User: The target is dihydroneopterin aldolase from Methanoculleus. How can a small helical binder cover a site that mixes greasy side chains with polar groups, which give up water when buried?

Target sequence: MITDREKAAFEAGIKLGALYHQFVGTPISRETADSVETAIEQAVSLQPCVTDVRVRLNREMMVSNRFGYSELAGRMLDAEVTTRVGTAVCRARLHLQDDYPMMEIVETHETARDTDHR

Starting binder, a 70-residue minibinder: SDDDEIRERFARKLANLLFSLYDVYRRRGGEGGEEQRALFRALVDLLEDIAPDDPVFEAIAAFLREALGI

Expert: It has to fit the nonpolar patches while leaving polar groups a partner or access to water. Here, the binder's first two helices lie across target helices, strands and loops. All structures and outcomes that follow are computed, and none reflects a measured affinity.

User: Binder K13, in the first helix, hydrogen-bonds to the backbone of target Q22 and V24 and rests against G25. What does K13I do?

Expert: It is predicted to bind more weakly, and no reliable bound arrangement emerges. Isoleucine has no amino group, so the loss of those hydrogen bonds is a likely cause. K13 stays.

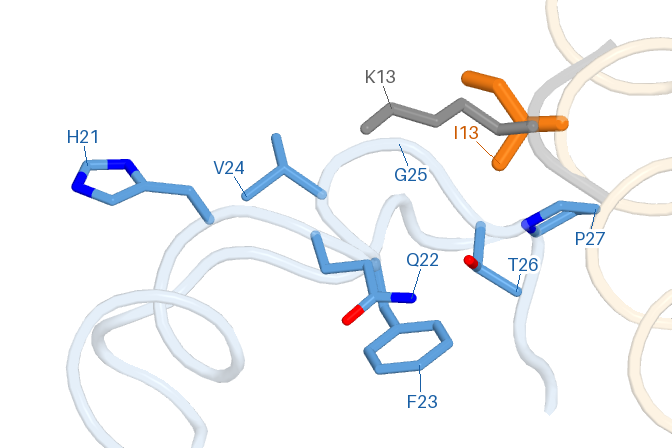
K13I beside target H21 through P27, with the old side chain gray, the new one orange and target residues blue. Dashes in these pictures mark polar contacts in a single prediction; the text follows the consensus of the predictions, so the two can differ.

User: Binder L17, one turn along, touches target F23 and A39. What about L17I?

Expert: This design is inferior by the score, with its placement uncertain, so leucine remains. Isoleucine is just as greasy but branches closer to the backbone, which suggests that shape matters here.

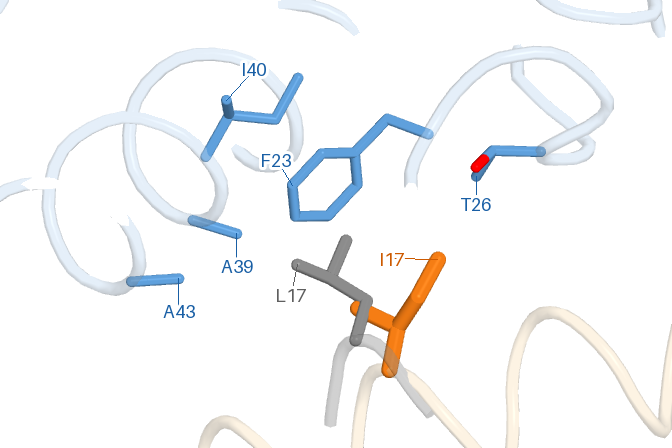
L17I with target F23, T26, A39, I40 and A43.

User: Binder L14 lies against target P27. How does L14A fare?

Expert: L14A is predicted to bind more tightly and becomes the best design so far. Alanine still touches P27. Binder N16 gains a hydrogen bond to the target Q22 backbone and L17 reaches target V36, while binder L39 loses target A39 and binder L46 loses target T32. A smaller side chain may let the first helix settle closer.

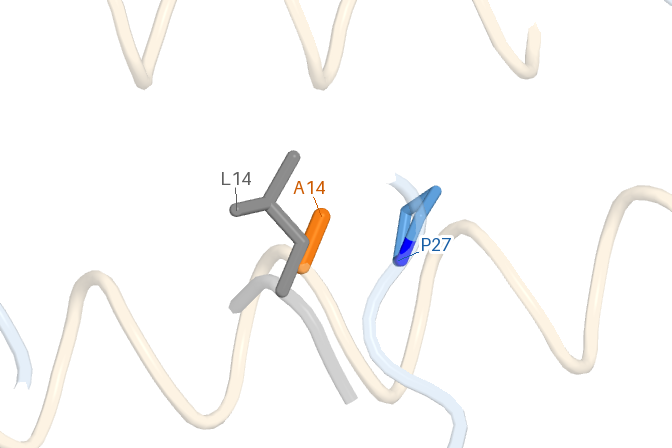
L14A next to target P27.

User: Binder Y25 has no consistent target contact, and L39, in the second helix, touches target S35 and T38. What if Y25F and L39T are added together?

Expert: The pair is computed to be unfavorable and is dropped. F25 also lacks a lasting contact, while T39 touches target S35 and A39. The shorter, more polar threonine may fit less well, but the two effects cannot be separated.

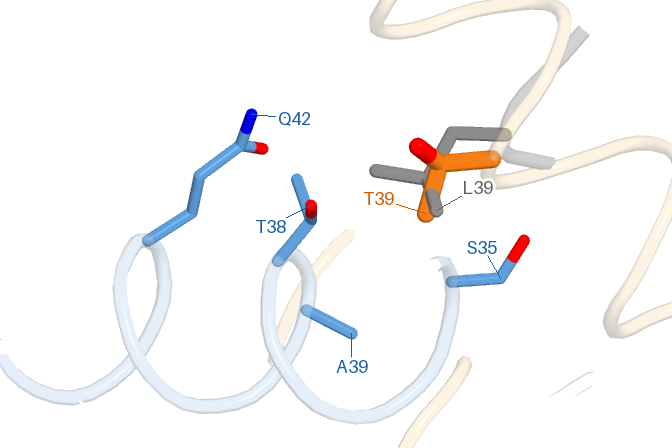
L39T with target S35, T38, A39 and Q42.

User: Binder K13 bonds to the target backbone, and I50 touches target P27 and Y69. What comes of K13R with I50R?

Expert: Predicted binding is much weaker, with no dependable docking, and neither is kept. Arginine might fit the lysine's site poorly, or put charge against the rings that I50 covers, or both.

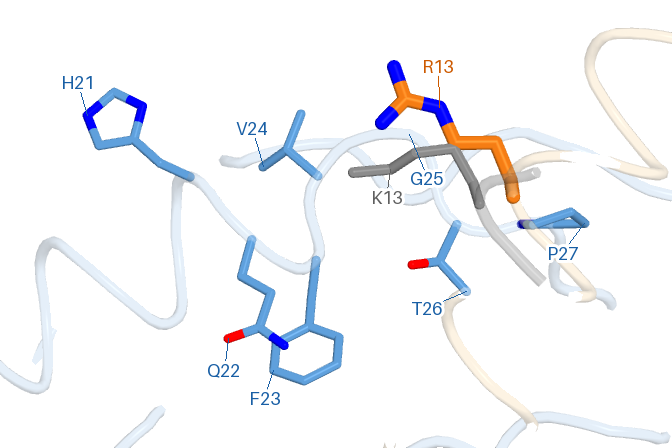
K13R, one of the paired mutations, with target H21 through P27.

User: And K13R with L43R? Binder L43 only grazes target S35, V36 and A39.

Expert: That design is far inferior by the score and is set aside, again without a trustworthy binding position. K13R is common to both pairs and so is a suspect, but it is never assessed alone.

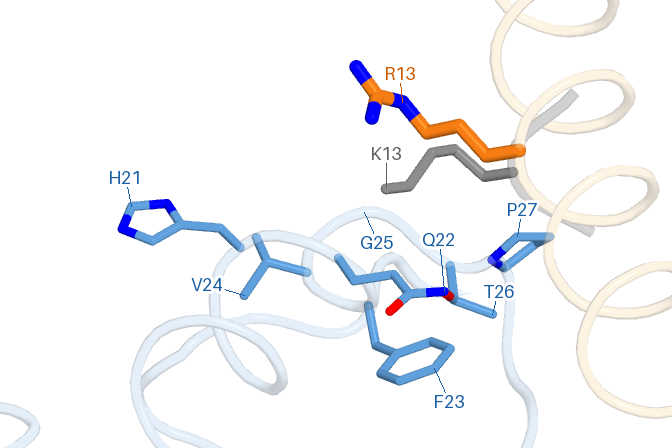
K13R laid onto the earlier design's pose, with target H21 through P27.

User: Binder L17 now touches target F23, V36 and A39. What happens with L17E?

Expert: It is predicted to diminish binding sharply, and the complex cannot be placed with confidence. Burying a carboxylate among nonpolar side chains is probably costly. Taken with L17I, this suggests a need for both leucine's greasiness and its shape, and L17 is retained.

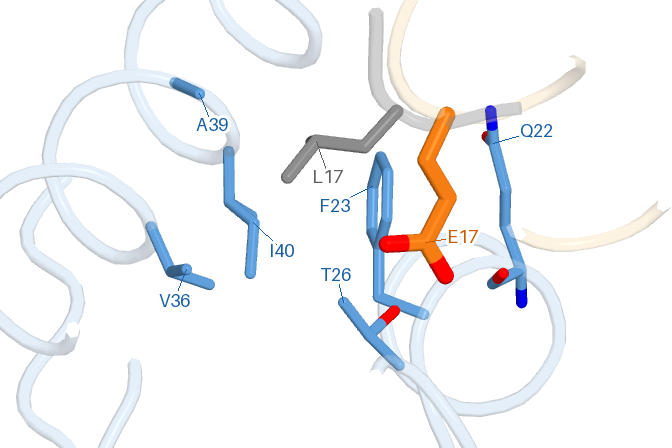
L17E laid onto the earlier design's pose, with target Q22, F23, T26, V36, A39 and I40.

User: Binder F10, in the first helix, sits against target P27, Y69 and E71. How about F10W?

Expert: F10W is predicted to boost binding, and joins L14A in the best design so far. Tryptophan keeps those neighbors, reaches target N65 and F67, and hydrogen-bonds to E71. Its broader ring and NH donor plausibly suit this partly aromatic, partly polar patch. Elsewhere, binder L17 gains target I40 and binder D49 bonds to target Y69, while binder A14 loses P27.

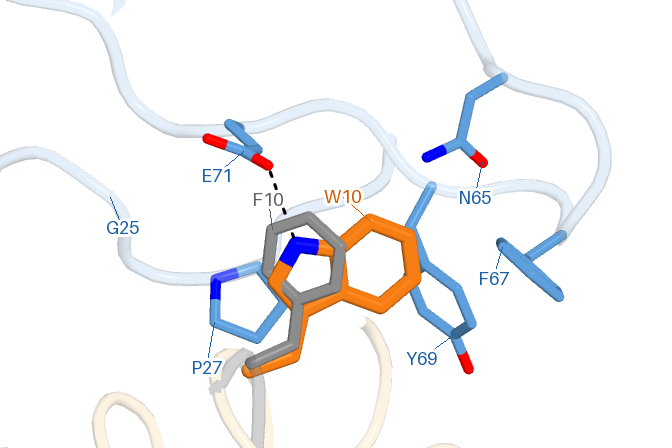
F10W with target G25, P27, N65, F67, Y69 and E71.

User: Binder R27, late in the first helix, leans on target L46. What does R27E give?

Expert: Binding is predicted to be weaker, so arginine stays. Glutamate still touches target L46, and binder D49 gains packing against target Y69, but binder I6 loses target F67 and binder R28 loses a hydrogen bond to target S45. The charge reversal may shift how the helix sits.

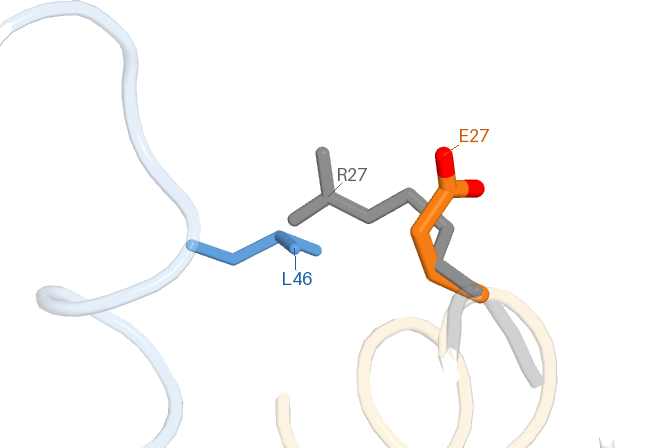
R27E beside target L46.

User: Binder L39 touches target S35 and T38. What is the result of L39V?

Expert: It is computed to be strongly unfavorable and is not adopted. Valine keeps the same neighbors and binder A14 regains target P27, but binder L17 loses target I40 and the bond from binder R28 to target S45 disappears. These shifts do not clearly explain so large a drop.

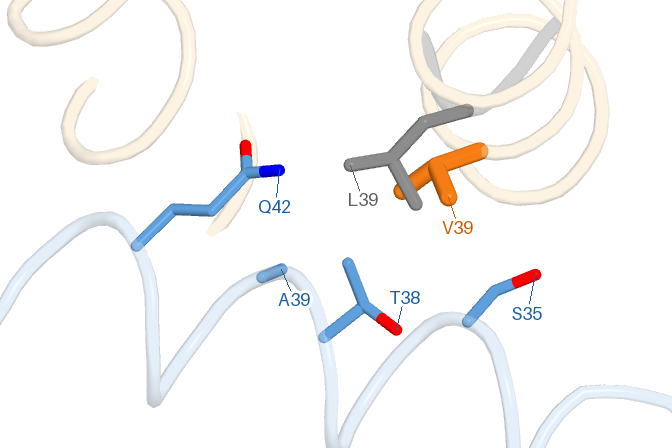
L39V with target S35, T38, A39 and Q42.

User: Binder I6, early in the first helix, touches target F67. And I6V?

Expert: The score is essentially unchanged, and I6 remains. Valine only brushes F67, while binder D49 gains packing against target Y69. Close contact from position 6 appears to matter little.

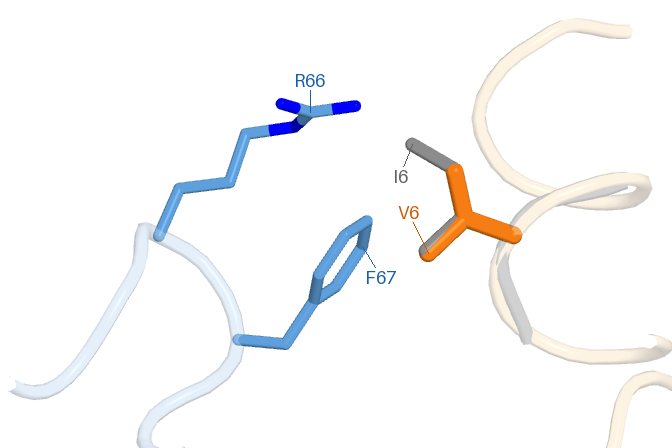
I6V with target R66 and F67.

User: Binder D3 forms a salt bridge with target R66 and touches F67. What does D3Y do?

Expert: The design is inferior by the score, so D3 is kept. Tyrosine contacts F67 but cannot form the salt bridge, and binder R27 loses target L46. The charge pair is probably worth more than an added ring.

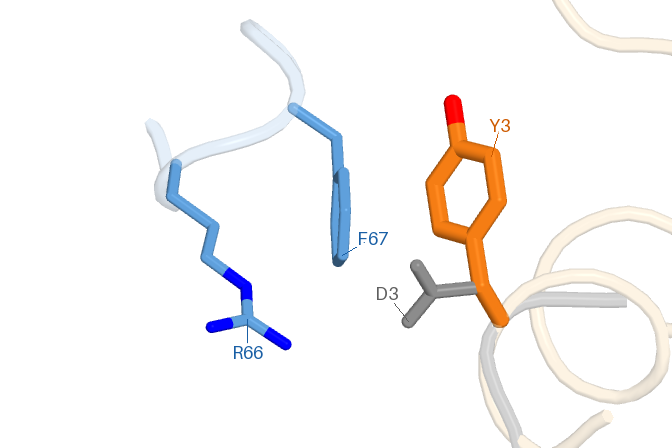
D3Y with target R66 and F67.

User: In the best design so far, binder R28 hydrogen-bonds to target S45 and touches target L46. What about R28L?

Expert: R28L is predicted to bind far more weakly, with no convincing bound geometry, and is discarded. Leucine lacks arginine's reach, charge and hydrogen-bond donors, any of which could matter at this end of the helix.

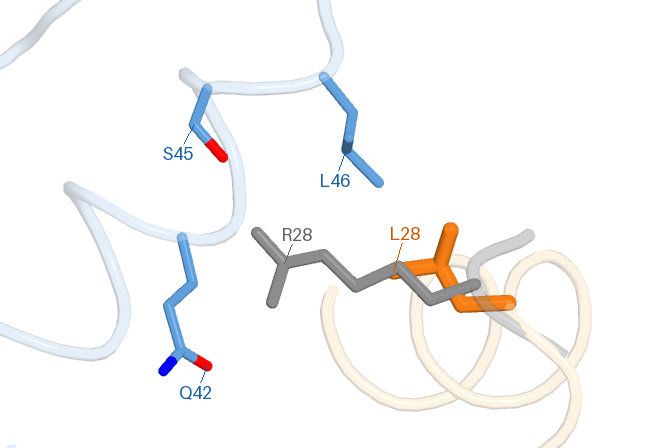
R28L with target Q42, S45 and L46.

User: Binder L39 touches target S35 and T38, and the binder's own L46 touches target Y69. How do L39V and L46M fare together?

Expert: The pair is superior by the score, and both enter the best design so far. V39 keeps its neighbors, while M46 spans target P27, T32 and Y69. Binder D49 gains packing against Y69, though binder L17, V24 and R28 lose target I40, A43 and S45, respectively.

Since L39V alone is strongly unfavorable in the same background, methionine appears to make the difference, perhaps because its flexible chain fills the space better. Whether it needs valine alongside is unknown.

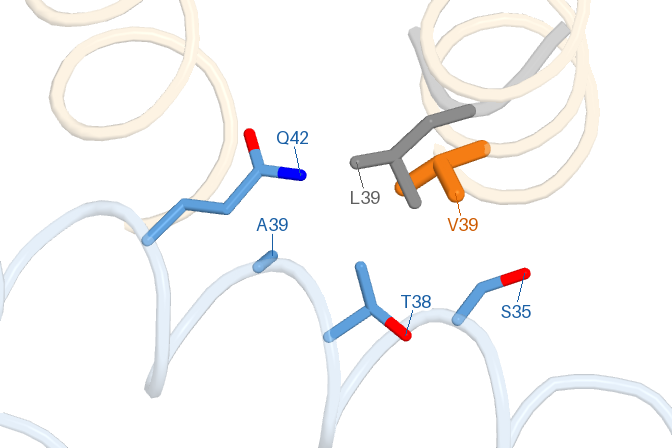
L39V, one of the paired mutations, with target S35, T38, A39 and Q42.

User: Binder I50, one turn beyond M46, touches target P27 and Y69. What happens with I50M?

Expert: It is predicted to diminish binding greatly, so I50 stays. Methionine touches the same residues, and the contacts alone offer no explanation. Isoleucine's stiffer, branched shape may fit these rings better.

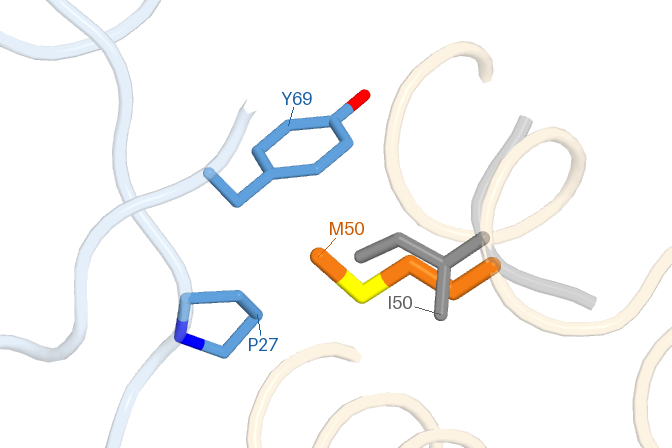
I50M with target P27 and Y69.

User: Binder N16 now makes only glancing contact with target Q22 and F23. What about N16Q?

Expert: Predicted binding is about the same, and the mutation is not carried forward. Glutamine finds no consistent partner, suggesting that this position contributes little here.

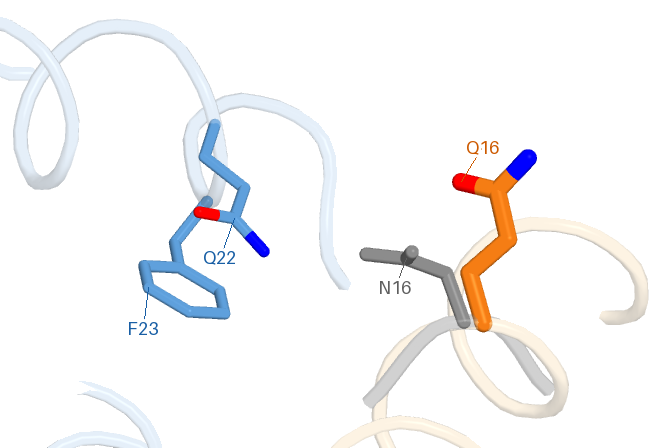
N16Q with target Q22 and F23.

User: Binder L43, in the second helix, rests against target S35. How does L43E fare?

Expert: It is computed to be highly unfavorable, and leucine is retained. Glutamate makes a hydrogen bond to the target V36 backbone, while binder W10 loses target Y69. That bond probably cannot repay the cost of taking a charge out of water.

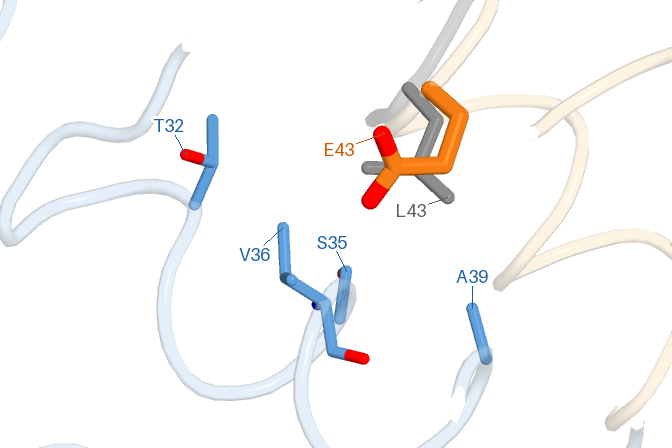
L43E with target T32, S35, V36 and A39.

User: Binder D23 skims target L46. What does D23N change?

Expert: The designs are level by the score, so D23 stays. Asparagine skims the same leucine, and binder K13 picks up target T26. The negative charge seems unimportant at this peripheral position.

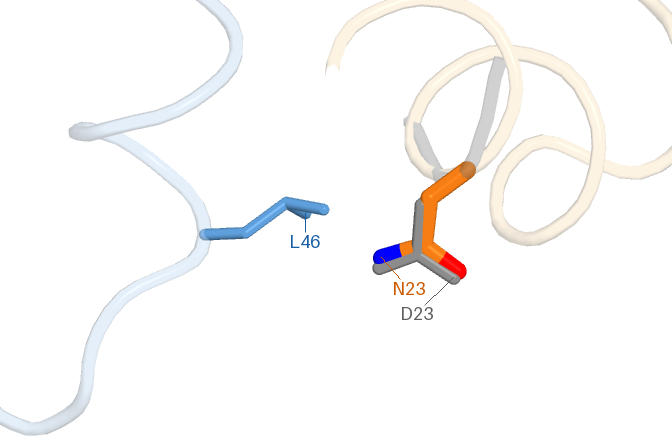
D23N beside target L46.

User: Binder S20, midway along the first helix, hydrogen-bonds to target Q22. And S20A?

Expert: There is no appreciable change in predicted binding, and S20 remains. Alanine touches target F23, and binder N16 bonds to the Q22 backbone, possibly offsetting the lost serine bond.

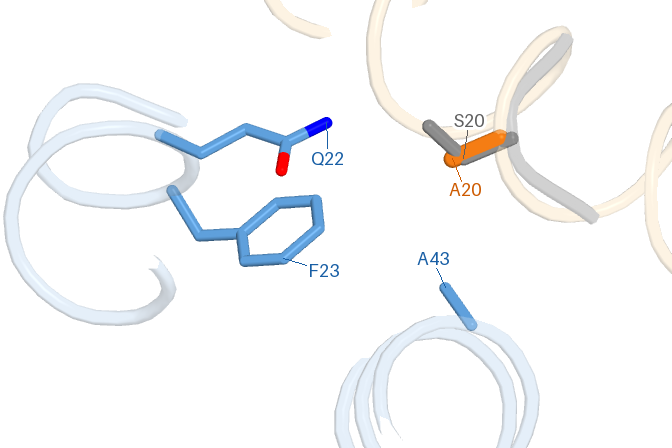
S20A with target Q22, F23 and A43.

User: Which design is best overall?

Expert: The one carrying F10W, L14A, L39V and L46M. It is predicted to bind far more tightly than the starting binder, with a confidently modelled interface.

Final sequence: SDDDEIRERWARKAANLLFSLYDVYRRRGGEGGEEQRAVFRALVDMLEDIAPDDPVFEAIAAFLREALGI

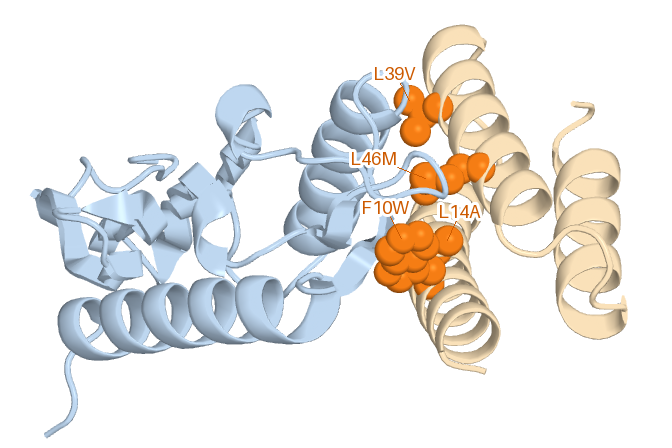
The whole final complex, with the target pale blue, the binder pale orange and side chains that differ from the start shown as orange spheres.

User: What does this target want from a binder?

Expert: The predictions favor close coverage of target P27 and Y69, using tryptophan at binder position 10, methionine at 46 and isoleucine at 50, with a small alanine nearby at 14. The tryptophan also supplies a hydrogen bond to target E71. Leucine is favored at binder 17, against target F23, V36 and A39, and at 43, against target S35. Valine at 39 is supported only together with M46.

Among polar residues, they favor binder K13 for the backbone of target Q22 and V24, D3 for target R66, and arginines at 27 and 28 near target L46, although the R28 bond to target S45 is absent from the final model. Binder positions 6, 16, 20 and 23 tolerate the conservative changes tried.

The predictions argue against glutamate at binder 17, 27 or 43, against removing the charges at 3, 13 or 28, and against treating similar greasy side chains as interchangeable at 17, 39 or 50.